# Designing a nanobody against a bacterial ThiS family protein

Target, a bacterial ThiS family protein: MATVHFTSHLQSFVNSAPVEVAATTVGAALNSALDGKEQLRSYVMDEHGRLRRHIMVFIDGKIIDDRVNLSDSLTDTSEVYVMQALSGG

Starting nanobody, numbered sequentially along the chain: ELQLVESGGGLVQAGGSLTVSCAASGFTFSKSVMGWSRQAPGKERELVAAIGIEGNTAYADTVKGRFTISRDNAKNTLYLQMNSLKPEDTAMYYCAKLPFSGGIVEIYWGQGTQVTVSG

Computed backbone of the complex, before any changes:
Amino acid sequence: MATVHFTSHLQSFVNSAPVEVAATTVGAALNSALDGKEQLRSYVMDEHGRLRRHIMVFIDGKIIDDRVNLSDSLTDTSEVYVMQALSGG
Amino acid sequence: ELQLVESGGGLVQAGGSLTVSCAASGFTFSKSVMGWSRQAPGKERELVAAIGIEGNTAYADTVKGRFTISRDNAKNTLYLQMNSLKPEDTAMYYCAKLPFSGGIVEIYWGQGTQVTVSG
Repeated sequence: MATVHFTSHLQSFVNSAPVEVAATTVGAALNSALDGKEQLRSYVMDEHGRLRRHIMVFIDGKIIDDRVNLSDSLTDTSEVYVMQALSGG
Repeated sequence: ELQLVESGGGLVQAGGSLTVSCAASGFTFSKSVMGWSRQAPGKERELVAAIGIEGNTAYADTVKGRFTISRDNAKNTLYLQMNSLKPEDTAMYYCAKLPFSGGIVEIYWGQGTQVTVSG
């Protein structure tokens, strides 16, 4: 299963622990990892399901290519890192 | 010991250009996601650019088209080329090692280099 990590300022949210997901795209992974986490989802995603501009996503150290459709592929060993581009340290 | 040492900051006129650099040590630089953050007086620290282990980049909207992040893995050095500088770009600029693997969720920072844009 791929793993989704919420990092930096996102660690201040309740339920920001790593989540293992059975998803094959980054979009499906984020949707699964944010399920039931409405405050965190609102900070990461807009009302149309798009990533907010202040959010960066990495897959295995590579910045994602498709911010619009979130179509980047995952494997069973993928590590997805979600971070706020604005941080206080 | 992990160290990030920024240099190249200074005073520059609006519309001008400046390159800041960061010497990295104490970790495998070529296998790390790196970035530049800045903090203006009274503002929160803002990540303005990031570069992945394969060299792909991302930028904050406020600097797109004006700033270029690059890396030299042979020299363990990160660069930020800043063009068309504005007074709003005045800030302390920090080199950052970004979380990307191993369950590590923290950002590691340098001490910063001051960039001041006048005019």

All structures and outcomes here are computed rather than measured, with each effect judged from a predicted interface.

## Mutant 1

The binder's Ala58, in CDR2, rests against target Ile63. What happens on mutating alanine 58 to tryptophan?

The modelled interface improves, and this mutant becomes the baseline. Trp58 keeps the Ile63 contact and also reaches target Met56 and Ala85. Its broad ring probably covers a hydrophobic patch that a methyl group leaves exposed.

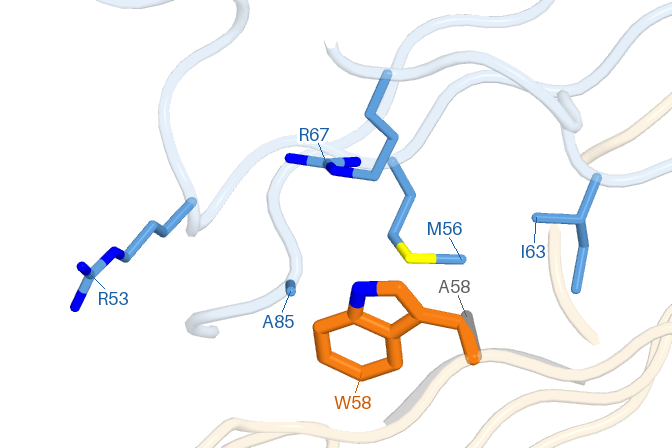
Alanine 58 to tryptophan, with the old side chain gray, the new one orange, and target residues including Met56, Ile63 and Ala85 blue. Dashes in these pictures mark polar contacts in a single prediction; the text counts only contacts that most of the models share.

## Mutant 2

Binder Ile53, Gly103 and Val105 hydrogen-bond through their backbones to target Gly61, Tyr81 and Ser8, respectively. What follows from isoleucine 53 to leucine, glycine 103 to asparagine and valine 105 to serine?

The modelled interface deteriorates sharply. The nanobody cannot be placed reliably, so no contacts reveal which mutation is responsible.

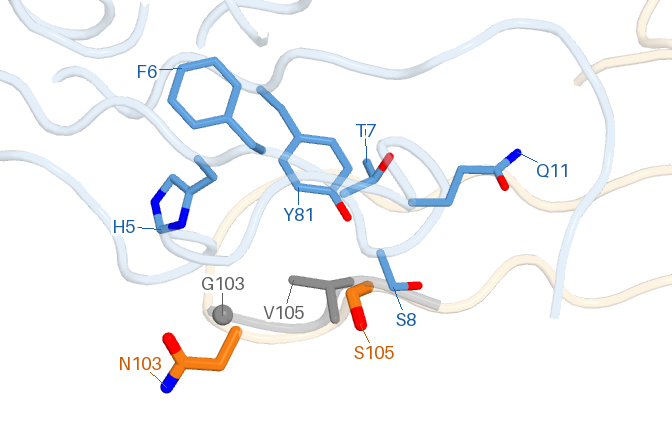
Valine 105 to serine and glycine 103 to asparagine, near target Ser8 and Tyr81.

## Mutant 3

In CDR3, Phe100 touches target Gly61, the Ser101 backbone bonds to target Tyr81, and Ile104 grazes target Thr7 and Tyr81. How do phenylalanine 100 to leucine, serine 101 to alanine and isoleucine 104 to aspartate fare?

Together they improve the modelled interface and join the baseline. Leu100 nestles against target Phe58, Tyr81 and Met83, and binder Pro99 gains a backbone bond to target Thr7, although Ala101 lacks serine's bond. Leucine may fit this hydrophobic surface better, but its contribution is not isolated.

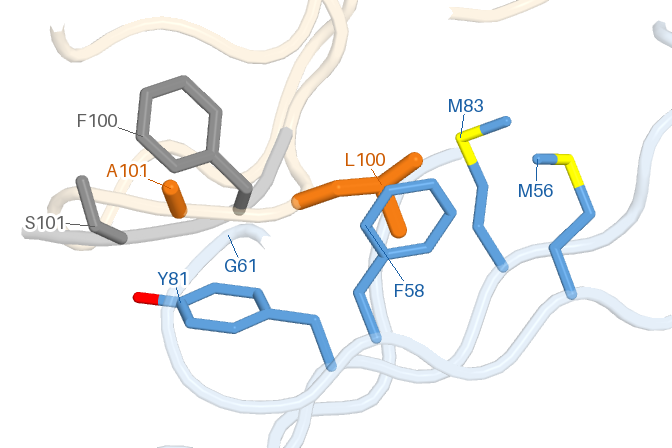
Phenylalanine 100 to leucine and serine 101 to alanine, near target Phe58, Tyr81 and Met83.

## Mutant 4

Binder Gly52 skims target Phe58 and Gly61, Asn56 contacts target Lys62 and Ile63, and Gly103 bonds to target Tyr81. What comes of glycine 52 to threonine, asparagine 56 to histidine and glycine 103 to proline?

The modelled interface deteriorates severely, leaving no dependable pose. Replacing glycines may crowd or strain the loops, though the histidine could also be responsible.

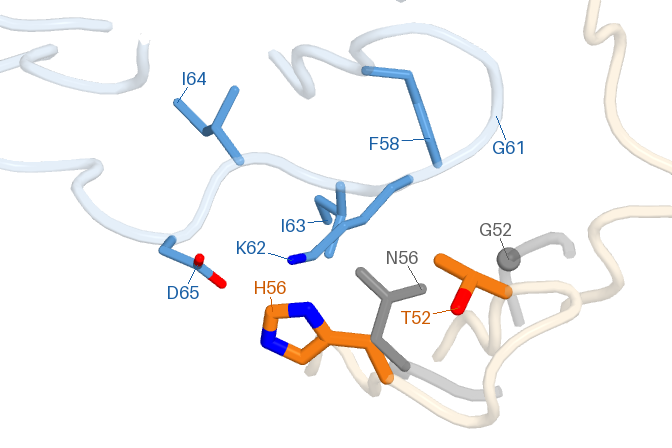
Asparagine 56 to histidine and glycine 52 to threonine, near target Gly61, Lys62 and Ile63.

## Mutant 5

Binder Trp58 covers target Met56, Ile63 and Ala85, while Pro99 and Leu100 together cover target Thr7, Phe58, Tyr81 and Met83. What about tryptophan 58 to alanine, proline 99 to aspartate and leucine 100 to phenylalanine?

A large deterioration follows in the modelled interface. Ala58 retains only Ile63, Asp99 makes no lasting contact, and Phe100 misses Met83. Reduced hydrophobic packing is a plausible shared cause.

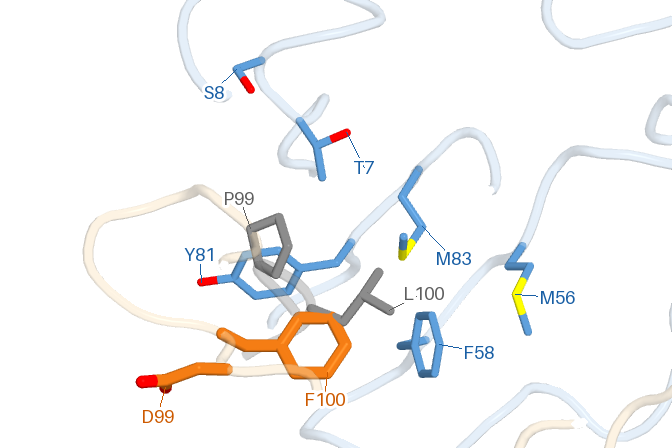
Leucine 100 to phenylalanine and proline 99 to aspartate, near target Thr7, Phe58 and Met83.

## Mutant 6

Binder Glu106 has no consistent contact with the target. What does glutamate 106 to threonine do?

The modelled interface deteriorates greatly. Thr106 is equally unengaged, yet binder Pro99 loses its bond to target Thr7 and Leu100 leaves target Phe58. Direct contacts cannot explain this, but an effect on the shape of CDR3 might.

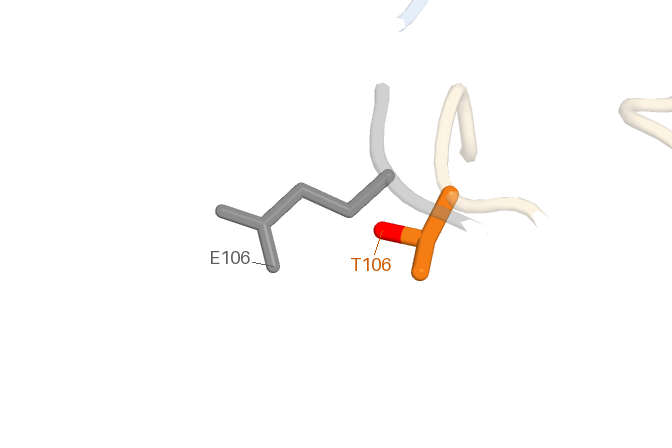
Glutamate 106 to threonine, with no target residue close enough to draw.

## Mutant 7

In CDR1, Val33 lies against target Phe58 and Gly61. How does valine 33 to tyrosine turn out?

The modelled interface deteriorates steeply. Tyr33 keeps both contacts and bonds to the Gly61 backbone, but binder Ile53 and Asn56 lose their bonds to target Gly61 and Ile63. The larger ring seems to displace CDR2.

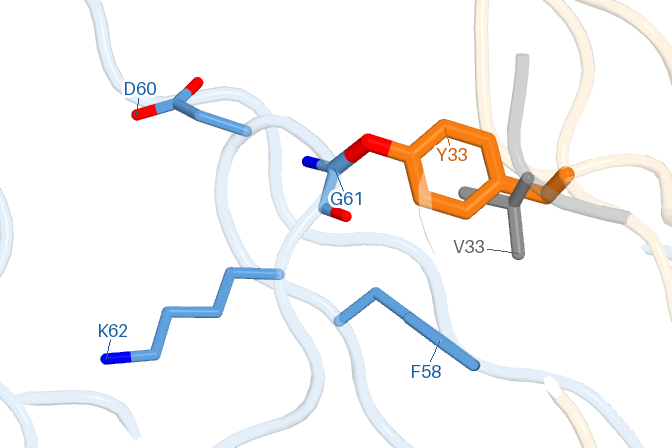
Valine 33 to tyrosine, near target Phe58 and Gly61.

## Mutant 8

Binder Leu100 sits against target Phe58, Tyr81 and Met83. What is the effect of leucine 100 to isoleucine?

The modelled interface deteriorates sharply. Ile100 touches the same residues, so its partners do not explain the result. Branching next to the backbone may suit the local geometry poorly.

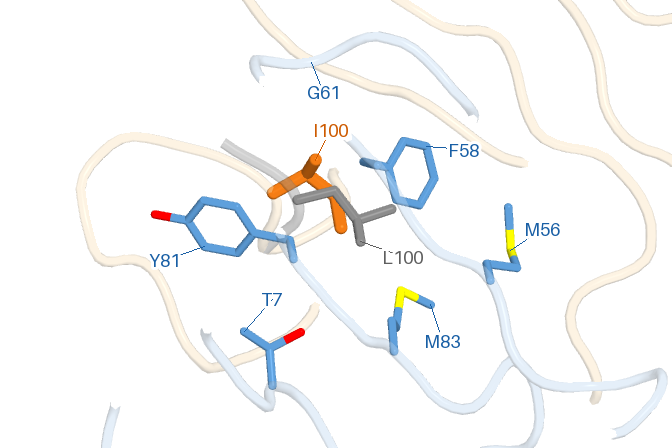
Leucine 100 to isoleucine, near target Phe58, Tyr81 and Met83.

## Mutant 9

Starting from the same contacts with target Phe58, Tyr81 and Met83, what does leucine 100 to tryptophan do?

The modelled interface deteriorates. Trp100 keeps Phe58 but trades Tyr81 and Met83 for target Asp60 and Gly61, suggesting that it is too bulky for leucine's place.

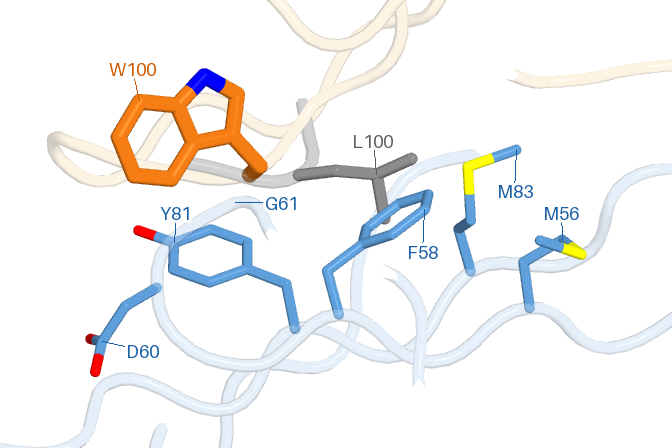
Leucine 100 to tryptophan, near target Phe58, Asp60 and Gly61.

## Mutant 10

Binder Ile53 engages target Gly61, Gly102 brushes target Tyr81, and Val105 meets target Ser8 and Gln11. What results from isoleucine 53 to glutamine, glycine 102 to methionine and valine 105 to threonine?

With these mutations the modelled interface deteriorates. The contacts persist and offer no explanation. Added polarity or lost glycine flexibility could contribute.

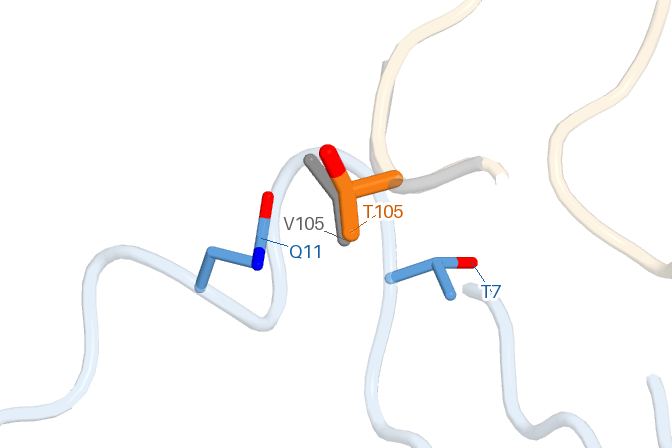
Valine 105 to threonine, near target Thr7 and Gln11.

## Mutant 11

Binder Asn56 leans on target Lys62 and Ile63 and hydrogen-bonds to the Ile63 backbone. How does asparagine 56 to serine fare?

The modelled interface improves, and Ser56 enters the baseline. It keeps the hydrogen bond while shedding the packing, so a compact hydroxyl probably serves this backbone with less crowding.

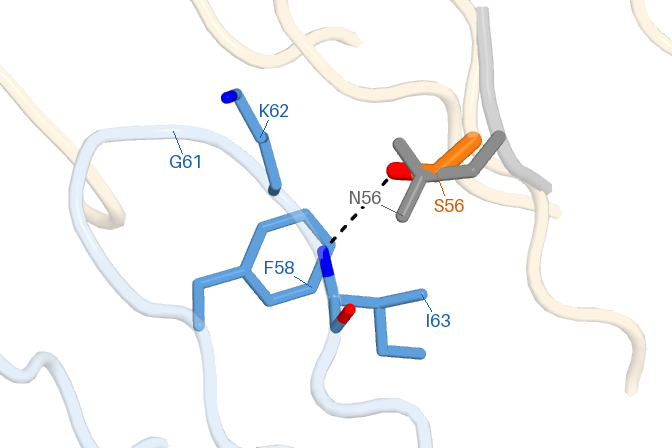
Asparagine 56 to serine, near target Lys62 and Ile63.

## Mutant 12

Binder Pro99 touches target Thr7 and Met83, with a backbone bond to Thr7. What follows from proline 99 to tyrosine?

The modelled interface deteriorates greatly. Tyr99 finds no stable partner, binder Leu100 loses Met83, and binder Val105 and Ile107 lose their contacts with target Ser8. Proline's rigid ring may organize this stretch of CDR3.

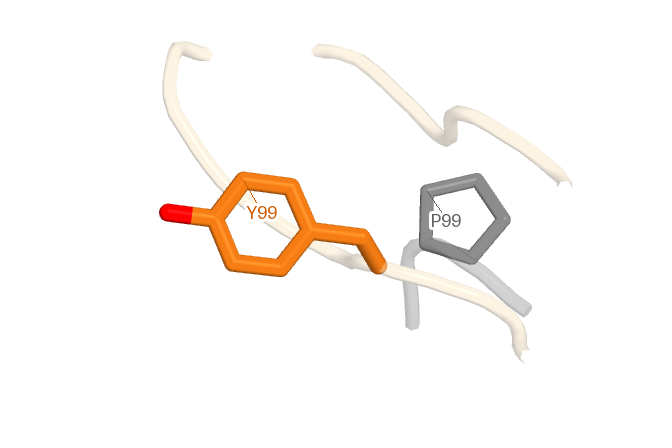
Proline 99 to tyrosine, with the old binder overlaid on the new pose and no target residue nearby.

## Mutant 13

With binder Pro99 again against target Thr7 and Met83, what about a small replacement, proline 99 to serine?

Here too the modelled interface deteriorates greatly. Ser99 disengages and the same neighbouring contacts vanish, despite new bonds from binder Asp104 to target Ser8. Since small and large replacements behave alike, losing proline probably matters more than size.

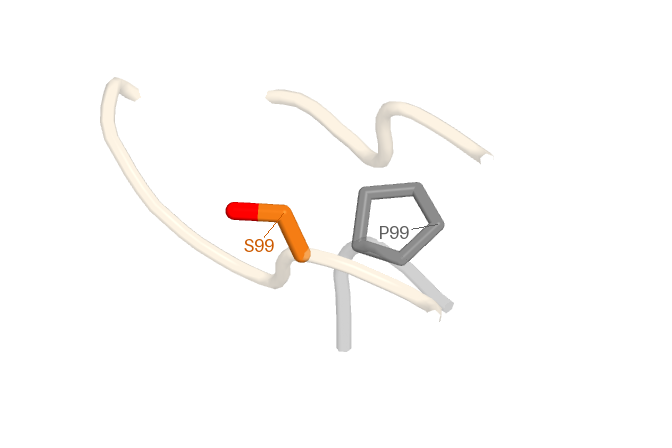
Proline 99 to serine, with the old binder overlaid on the new pose and no target residue nearby.

## Mutant 14

Binder Pro99 meets target Thr7 and Met83, Ala101 grazes target Gly61 and Tyr81, and Gly103 bonds to that tyrosine. What do proline 99 to serine, alanine 101 to threonine and glycine 103 to tryptophan produce?

The result is a severe deterioration of the modelled interface. Trp103 reaches target Ala17 and Pro18 but gives up the Tyr81 bond. The losses seen with Ser99 alone recur, so that mutation may be explanation enough.

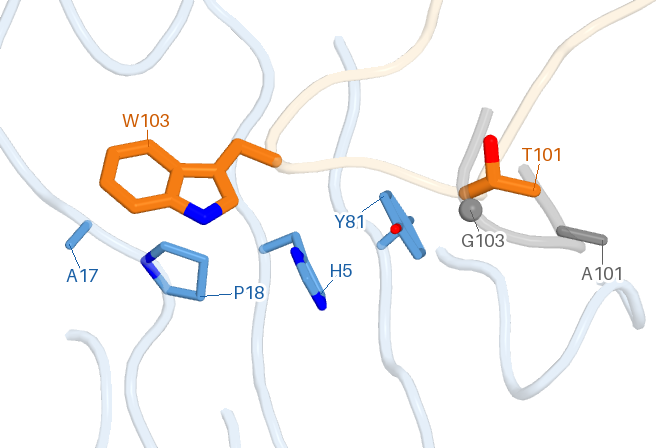
Glycine 103 to tryptophan and alanine 101 to threonine, overlaid on the new pose near target Ala17, Pro18 and Tyr81.

## Mutant 15

Binder Leu100 contacts target Phe58, Tyr81 and Met83, while Ala101 and Asp104 only skim the target. What happens with leucine 100 to phenylalanine, alanine 101 to serine and aspartate 104 to isoleucine?

The modelled interface deteriorates on this reversal of mutant 3. Ser101 regains its backbone bond to Tyr81, but Phe100 retreats to target Gly61. The recovered bond apparently cannot offset the other changes.

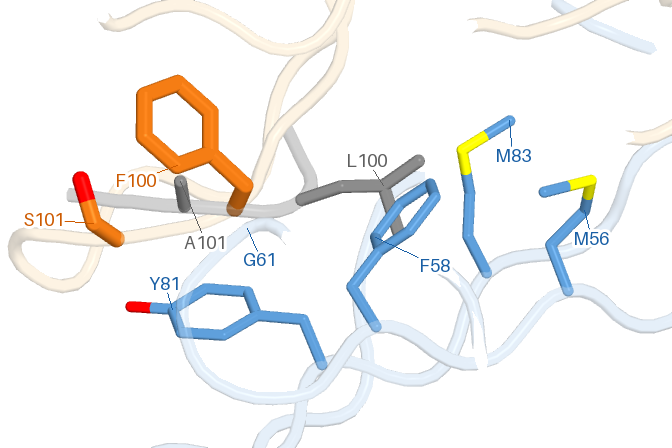
Leucine 100 to phenylalanine and alanine 101 to serine, near target Phe58, Gly61 and Tyr81.

## Mutant 16

Binder Ser56 hydrogen-bonds to the backbone of target Ile63. What does serine 56 to isoleucine do?

The modelled interface deteriorates steeply. Ile56 presses against Ile63, but its hydrocarbon side chain cannot form the bond. As with mutant 11, hydrogen bonding appears to matter more here than packing.

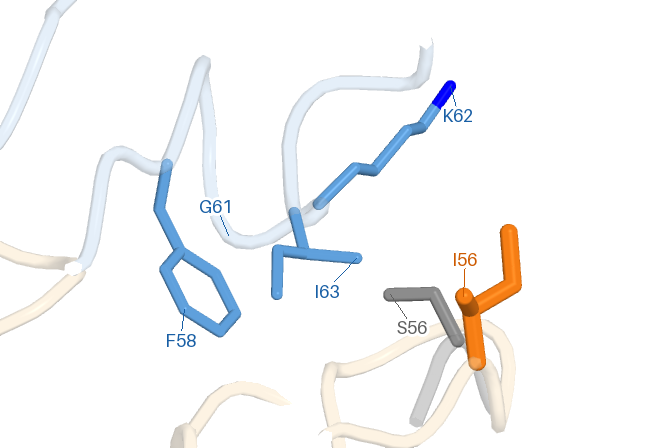
Serine 56 to isoleucine, near target Lys62 and Ile63.

## Mutant 17

Binder Glu54 has no regular partner, while Pro99 and Leu100 span target Thr7, Phe58, Tyr81 and Met83. How do glutamate 54 to aspartate, proline 99 to methionine and leucine 100 to methionine fare?

The modelled interface deteriorates. In a shifted pose, Asp54 touches target Lys62, Met99 takes over Phe58 and Tyr81, and Met100 disengages. Backbone bonds to target Ser8 and Tyr81 disappear, suggesting a rearranged CDR3, though no single mutation can be blamed.

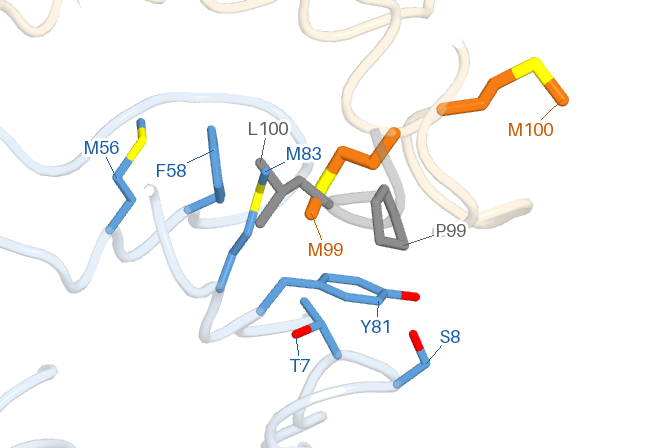
Proline 99 to methionine and leucine 100 to methionine, near target Phe58, Tyr81 and Met83.

## What this target wants from a binder

The best design is mutant 11: ELQLVESGGGLVQAGGSLTVSCAASGFTFSKSVMGWSRQAPGKERELVAAIGIEGSTWYADTVKGRFTISRDNAKNTLYLQMNSLKPEDTAMYYCAKLPLAGGDVEIYWGQGTQVTVSG

It carries Ser56, Trp58, Leu100, Ala101 and Asp104, and its confidently modelled interface improves greatly on the start.

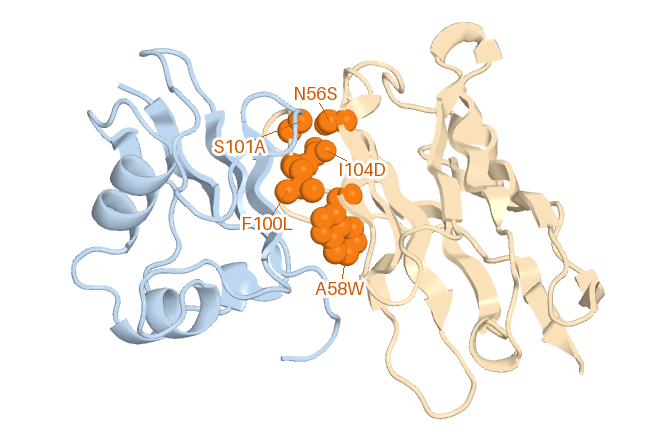
The final complex, with the target pale blue, the binder pale orange and the mutated side chains as orange spheres.

The predictions favor well-fitted hydrophobic side chains over the target's strands. A broad aromatic at binder position 58 covers target Met56, Ile63 and Ala85, while leucine at 100 suits target Phe58, Tyr81 and Met83 better than isoleucine or tryptophan does.

Along the target's loops, they favor a small hydrogen-bonding side chain at binder position 56 and proline at 99, alongside backbone bonds from binder Ile53 and Val105. Binder Gly103 adds a backbone bond to target Tyr81. Framework residues Arg45, Leu47 and Asp61 also make contact, the last through a salt bridge to target Arg53, but none is varied.

The predictions argue against tyrosine's bulk at binder position 33, a purely hydrophobic side chain at 56, and replacing Pro99. They also favor keeping binder Glu106, even though it has no steady partner on the target.